Recognition of a DUF6318 domain by a helical minibinder

The starting design is a helical minibinder of 67 residues that sits against a DUF6318 domain-containing protein from Intrasporangiaceae. All structures and effects of sequence changes are inferred by computation, not measured.

Target sequence: MPPTTASPTTNEDPVLAKIPKEARPETPEGAKAFANFYMKQVNQAFTEAEPSVLEGLASADCKMCKAFHEGAKDLEQRGIHHKGQSIEPTSVSVQQYDDAVRTVLVWTTQHSVPVVDEKGQKVDQTKSGKGIFLATLTFDKRWQIQRLQVAK

Starting binder: QELAAALIMSPSTLIRFLRNNYGDEAEEFFEKLGMTEEEVAERFGEMSPEEQEAFVDEFLAFLEENR

Computed backbone of the complex, before any changes:
């Protein structure tokens, strides 16, 4: 947490504070950084079994985002978590960026990791794979994921 | 779309997600397979990524037939 109290706080400070500085500008670079950050937060939500790290980062209309939140909530309720990084965003590219449409492609590597309880006992295992997500973003004082799709 | 996230969730998380979001319809699908929820999760975990995607597609087709 930055030590200063002088953050520009005319809006939703708790959510904005979660967003790294490079992911805050309304620019193509900021959009890329935000999409990358969001996927890292999905991984953190699963690794820490902490759905709250995802809250405020996506629109209620994003069904895949809701599924990630529910998955993390399930882990938290069961007292289990991913032992290691299961989702790694590896490359990010702007697909479209204009006043009406902001879309970003996120290449990911999915790693196979154990799912463990608090004693470290394995109860499940994730699968390895690769994928590309298409993120549709909106900006209203800060970035949000509006829609997230598996790109073909 | 939300079921695509299952490709990165653990099998038990996926199967619980199906139960939590589709209720009796998910249970009916498991009964059609002749399996308990736990058995479905185990089988899903043994599938290749392509087989897992096909499983999800089969479940979605089942929902369409019953709606």
């Amino acid at each position: 947490m930055p030590p200063t109290t002088a953050s520009p706080t005319t809006n939703e400070d708790p959510v904005l504070a979660k967003i790294p500085k490079e992911a805050r500008p309304e620019t193509p670079e900021g959009a890329k950084a935000f999409a990358n950050f969001y996927m890292k937060q999905v991984n953190q939500a699963f690794t820490e079994a902490e759905p709250s790290v995802l809250e405020g980062l996506a629109s209620a209309d994003c069904k895949m985002c809701k599924a990630f939140h529910e998955g993390a909530k399930d882990l938290e309720q069961r007292g289990i978590h991913h032992k290691g990084q299961s989702i790694e965003p590896t490359s990010v590219s702007v697909q479209q960026y204009d006043d009406a449409v902001r879309t970003v492609l996120v290449w990911t590597t999915q790693h196979s990791v154990p799912v463990v309880d608090e004693k470290g006992q394995k109860v499940d295992q994730t699968k390895s794979g690769k994928g590309i997500f298409l993120a549709t973003l909106t900006f209203d004082k800060r970035w949000q994921i509006q829609r997230l799709q598996v790109a073909k | 779309q939300e079921l695509a996230a299952a490709l990165i969730m653990s099998p038990s998380t996926l199967i619980r997600f199906l139960r939590n979001n589709y209720g009796d319809e998910a249970e009916e699908f498991f009964e059609k397979l002749g399996m308990t929820e736990e058995e479905v999760a185990e089988r899903f975990g043994e599938m290749s990524p392509e087989e897992q995607e096909a499983f999800v597609d089969e479940f979605l087709a089942f929902l369409e037939e019953n709606r």

The binder's first helix and the loop after it cover a hydrophobic patch around target Met64, Ala67, Phe68 and Ile87. Its second helix meets the charged target residues Glu70, Asp74, Arg78 and Asp124. Farther along, the backbone of binder Gly45 and Met47 hydrogen-bonds to target Lys127. Each candidate is made from the current lead, initially this design, and compared with it.

The first candidate combines E2D, A5G and P49S, and is predicted to strengthen binding greatly. Binder Glu2 lay against target Lys63, whereas the shorter Asp2 forms a salt bridge with target Arg147. Gly5 gives up alanine's packing on target Met64 and Phe68, while binder Ile8 gains target Phe133, perhaps because the first helix can settle differently. Ser49, in the fifth helix, only grazes the target. No substitution can be credited alone, and all three enter the current lead.

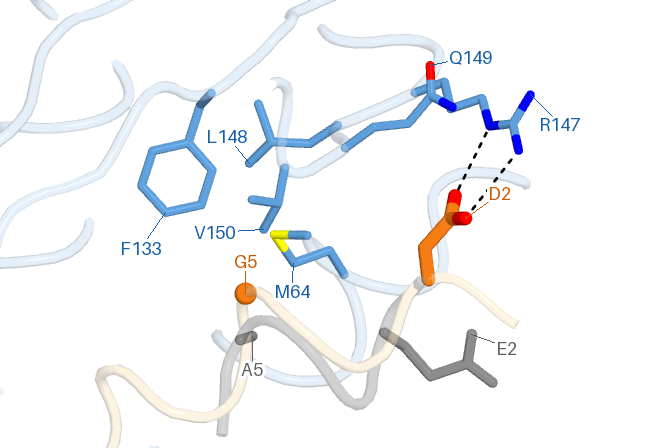
E2D and A5G near target Met64, Phe133 and Arg147, with the old binder overlaid on the new pose, old side chains gray, new ones orange and target residues blue. These views use one predicted model apiece and draw its polar contacts as dashes; the text follows the consensus of the predictions, so the two can differ.

Together, G5S, R16K and Q52M are computed to be strongly unfavorable, and no reliable bound arrangement emerges. In the current lead, binder Arg16 forms a salt bridge with target Asp74, and Gln52 rests on target Lys127. Lysine keeps the charge but lacks arginine's broad guanidinium group, one possible cause among several.

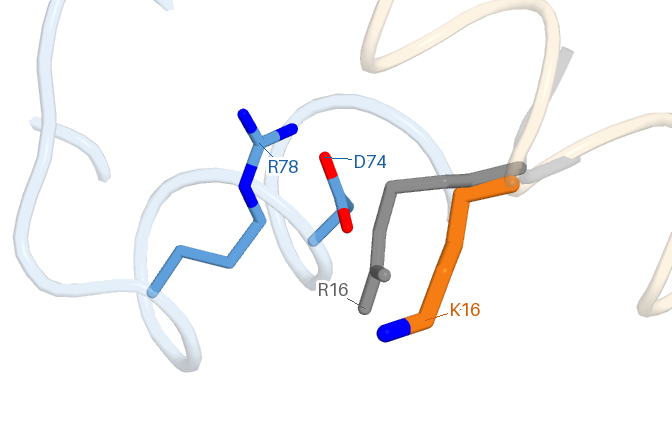
R16K beside target Asp74 and Arg78.

F17L, in the second helix, is predicted to weaken binding. Leucine keeps phenylalanine's contacts with target Ala67 and Glu70 and adds Gly71, so lost contacts are not the explanation. A flat ring may suit this helical surface better.

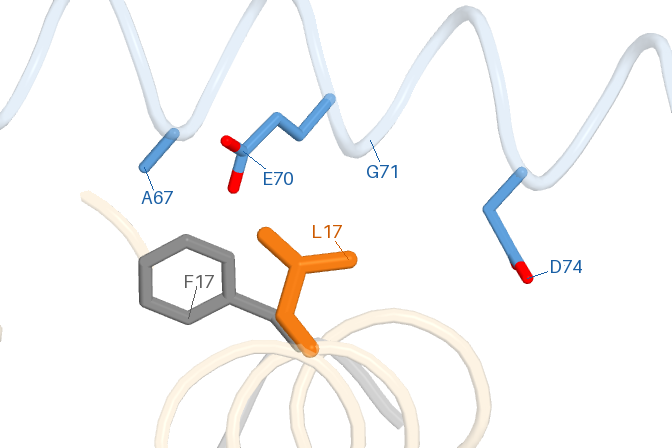
F17L with target Ala67, Glu70 and Gly71.

Pairing S10E with N21H is predicted to weaken binding sharply, leaving the binder's placement uncertain. Binder Ser10 had hydrogen-bonded to target Asp124, and Asn21 to target Glu70. Glutamate next to an aspartate invites repulsion, although the histidine may also contribute.

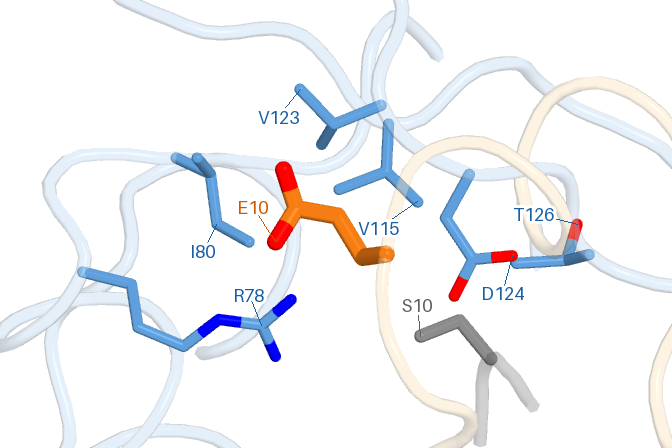
S10E overlaid on the earlier pose, near target Arg78, Val115 and Asp124.

The candidate carrying Q1R, S12T and T13F is computed to be highly unfavorable and cannot be placed with confidence. Binder Ser12 had hydrogen-bonded to target Arg78 and Asp124, while Thr13 lay against target Gly71. Glycine allows helices to approach closely, so a phenyl ring opposite it may not fit.

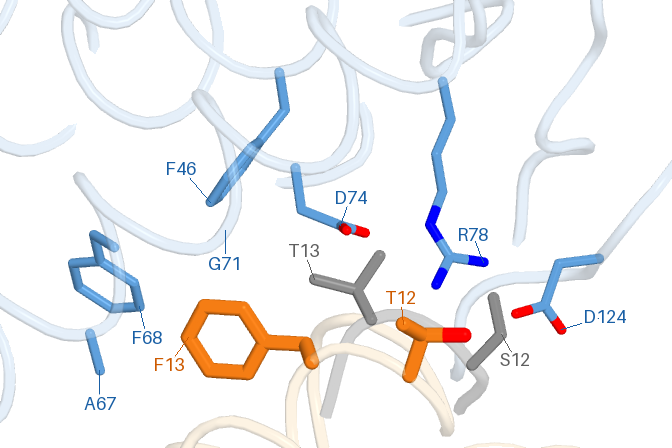
T13F and S12T near target Gly71, Arg78 and Asp124.

Q1D, G5Y and M9V are jointly predicted to weaken binding severely, with no dependable complex. In the current lead, binder Met9 reaches from its loop to target Phe46, Ala67 and Phe68, and Gly5 skims the same patch. Valine may be too short for the former site, and tyrosine too bulky for the latter.

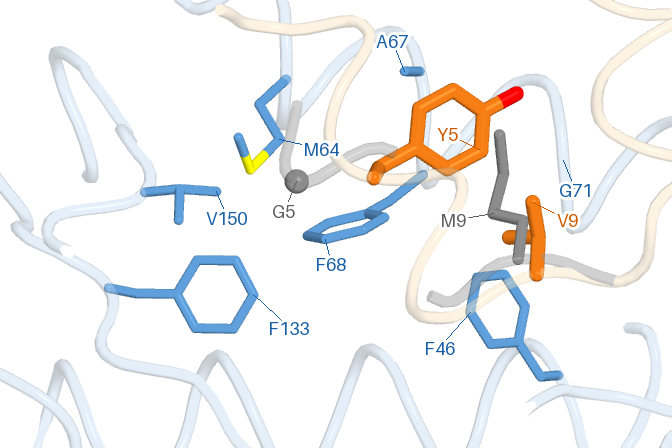
G5Y and M9V among target Phe46, Met64, Phe68 and Phe133.

In the fourth helix, E46P is computed to be unfavorable. Both residues only brush target Lys127, so the contacts offer no explanation. Proline might distort the neighboring binder backbone that holds this lysine.

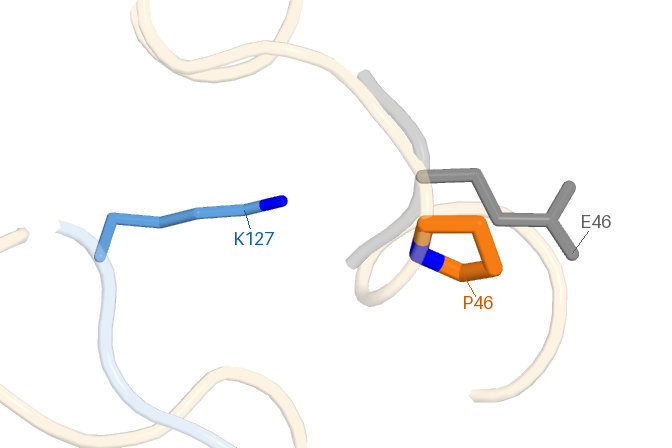
E46P beside target Lys127.

Combining P11Q and R16T is predicted to weaken binding greatly, and the pose becomes uncertain. Binder Pro11 had rested on target Asp124 at the start of the second helix. Short, neutral threonine cannot replace Arg16's salt bridge to target Asp74, which plausibly accounts for part of the loss.

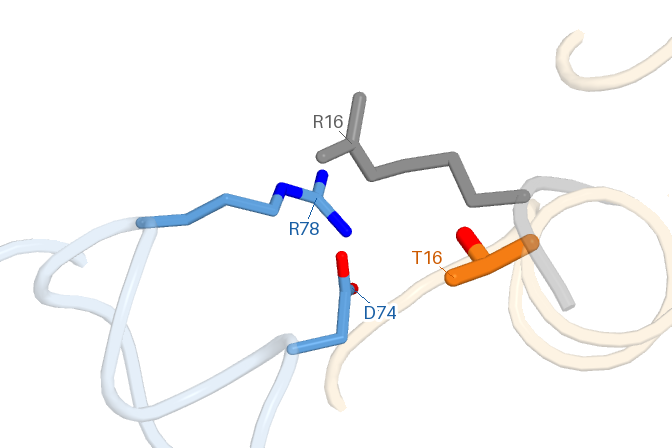
R16T overlaid on the earlier pose, with target Asp74 and Arg78.

S49V is predicted to leave binding about unchanged. Serine lightly touches target Lys127 and Ser128, and valine only Ser128, as fits a position at the rim. The current lead keeps serine.

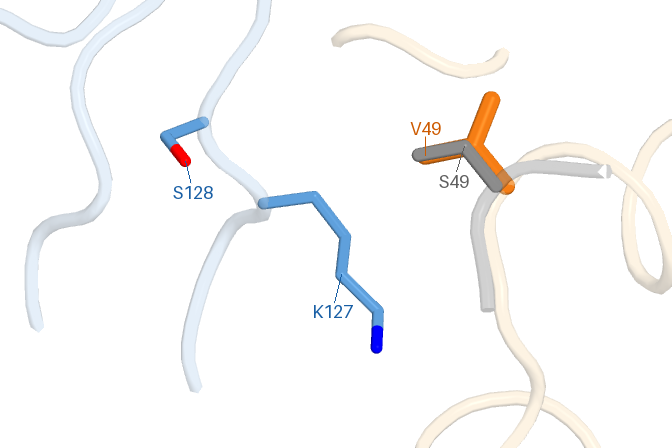
S49V near target Lys127 and Ser128.

S12A with S49D is computed to be strongly unfavorable, giving no trustworthy pose. Alanine lacks the hydroxyl through which binder Ser12 engaged target Arg78 and Asp124. That seems the likelier cause, since position 49 tolerated valine, but a negative charge there is not tested separately.

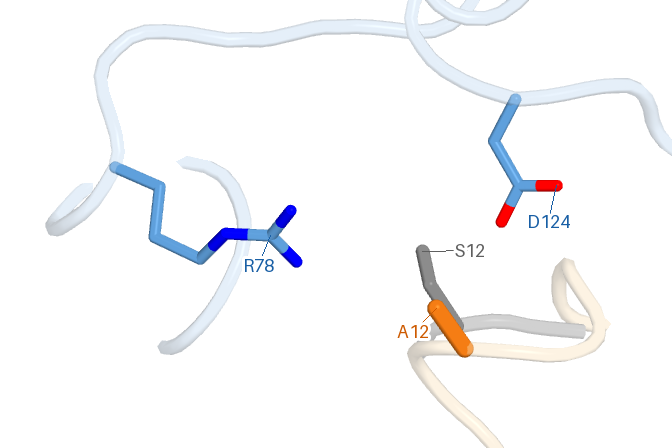
S12A with target Arg78 and Asp124.

A candidate with I8V, P11D and F17Y is predicted to weaken binding substantially, and its orientation is unresolved. Binder Ile8 had nestled among target Phe68, Ile87, Gln110 and Phe133, a site valine may underfill. Asp11 would bring a like charge toward target Asp124. The tyrosine's share cannot be separated.

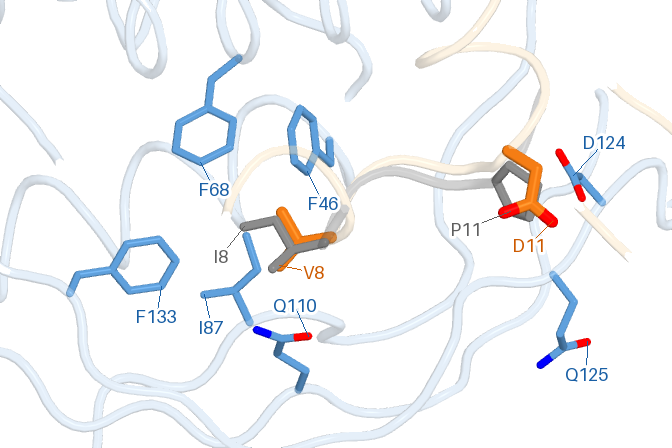
I8V and P11D near target Phe68, Ile87, Asp124 and Phe133.

Q1Y, S10R and F17Y together are computed to be very unfavorable, again without a reliable complex. Binder Gln1 had no steady partner, but Ser10 sat against target Asp124. Arginine could complement that charge, yet as with glutamate, a long side chain may not fit in serine's place.

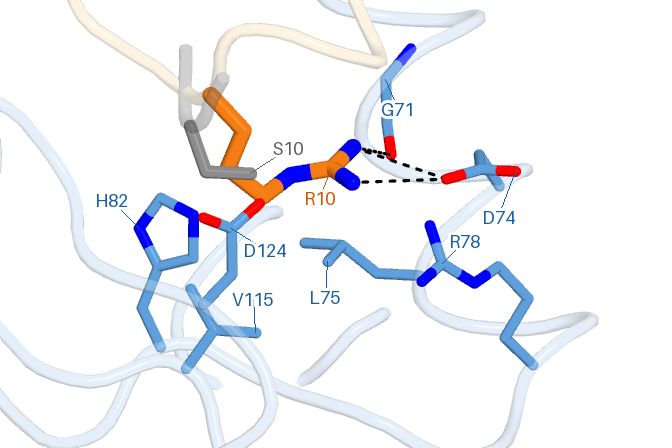
S10R among target Asp74, Arg78, His82 and Asp124.

The single substitution A6L is predicted to strengthen binding greatly. From the first helix, alanine scarcely reached target Met64, Ala67 and Phe68, whereas leucine packs against them, probably burying more of the hydrophobic patch. Binder Asp2 also trades its salt bridge with target Arg147 for a hydrogen bond to the backbone of target Val150. This candidate becomes the current lead.

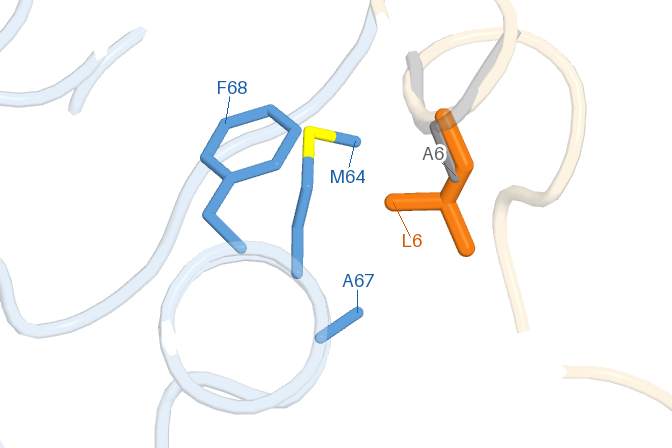
A6L with target Met64, Ala67 and Phe68.

Adding G5S and M47N is computed to be highly unfavorable. Ser5 presses on target Met64 and Phe68, while binder Leu6 loses target Met64 and Asp2 loses target Val150, suggesting that even a small side chain displaces the helix. Loop position 47 also exchanges its backbone hydrogen bond with target Lys127 for a bond to target Ser112, so either substitution could be responsible.

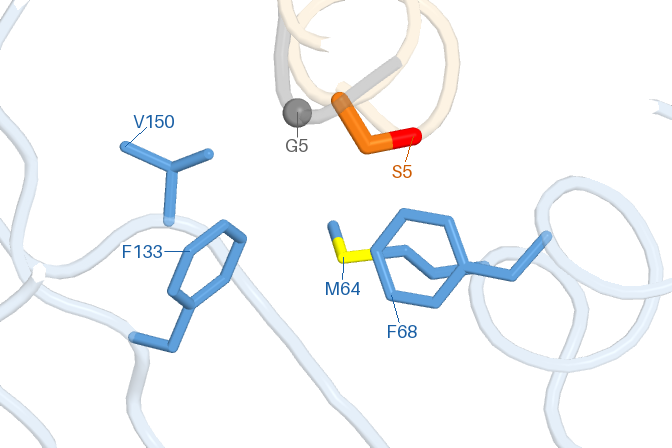
G5S near target Met64, Phe68, Phe133 and Val150.

Q1K, I8L and Q52N are predicted to weaken binding by a wide margin. Lys1 hardly meets the target, and Leu8 retains isoleucine's partners with a different shape. The shorter Asn52 largely withdraws from target Lys127, and binder Asp2 loses target Met64 and Val150. The cost may arise at either end of the interface.

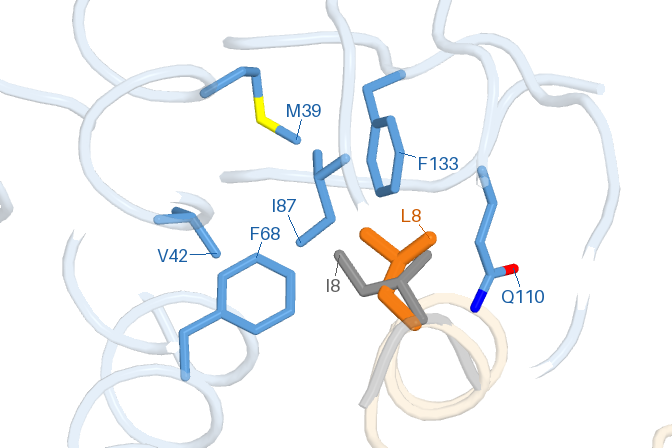
I8L among target Phe68, Ile87, Gln110 and Phe133.

A4Y with F17Y is computed to be favorable. Tyr4, like alanine, only grazes target Val150, Tyr17 keeps a ring on target Ala67 and Glu70, and binder Leu6 loses target Met64. These contacts do not explain the gain. Both tyrosines join the current lead, which suggests that the earlier candidates containing F17Y suffered from their other substitutions.

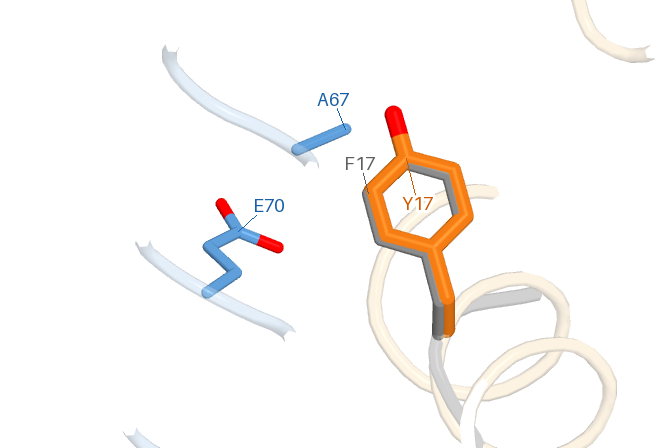
F17Y beside target Ala67 and Glu70.

L6R and S12A in combination are predicted to weaken binding drastically, and no clear pose remains. Arginine puts a charge where binder Leu6 covered target Ala67 and Phe68, while alanine again removes Ser12's hydroxyl. Both the hydrophobic and polar regions probably suffer.

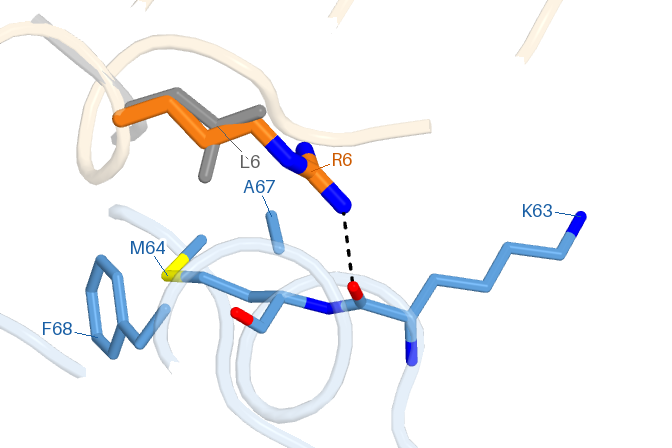
L6R near target Lys63, Met64, Ala67 and Phe68.

On its own, L6V is computed to be strongly unfavorable. Valine loses target Phe68 and scarcely reaches Ala67. Binder Met9 also loses target Phe68, and Asp2 returns from the target's Val150 backbone to Arg147. Taken with alanine, this suggests that position 6 needs reach as well as hydrophobicity.

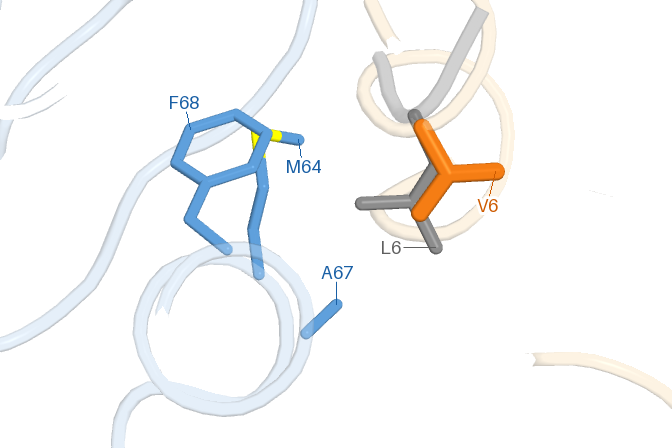
L6V with target Met64, Ala67 and Phe68.

The best design overall carries E2D, A4Y, A5G, A6L, F17Y and P49S. It is predicted to bind much more strongly than the starting design, and its interface is modelled with confidence.

Final binder: QDLYGLLIMSPSTLIRYLRNNYGDEAEEFFEKLGMTEEEVAERFGEMSSEEQEAFVDEFLAFLEENR

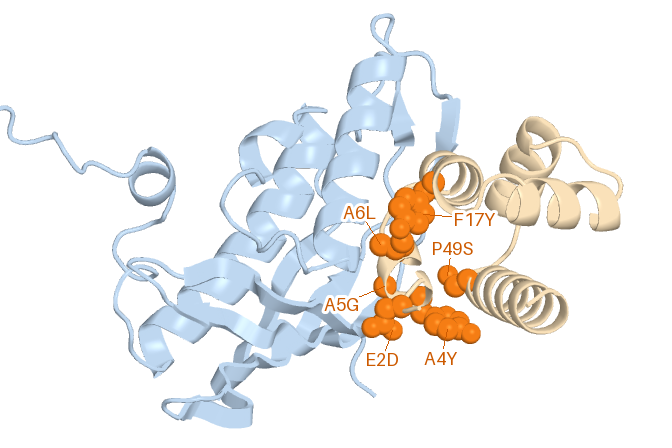
The final complex, with the target pale blue, the binder pale orange and side chains that differ from the start as orange spheres.

Against this target, the predictions favor a binder that covers the patch around target Phe68 with hydrophobic side chains of sufficient reach: Leu6, Ile8 and Met9. The evidence is clearest for Leu6, where alanine and valine each fare far worse. Nearby, the favored designs have glycine at position 5 and an Asp2 that bonds to the backbone of target Val150, though neither is tested alone. Position 17 appears to prefer an aromatic ring over target Ala67 and Glu70.

On the polar side, the predictions favor keeping binder Ser10, Pro11 and Ser12 at target Asp124, Arg16 at target Asp74, and Asn21 at target Glu70. They also favor holding target Lys127 with binder Gln52 and the backbone of positions 45 and 47. These preferences rest on combined substitutions, as do most of the cautions. The features to avoid are added bulk at binder positions 5, 10 and 13, acidic side chains facing target Asp124, loss of the Ser12 hydroxyl, a short or charged residue at position 6, and proline at position 46.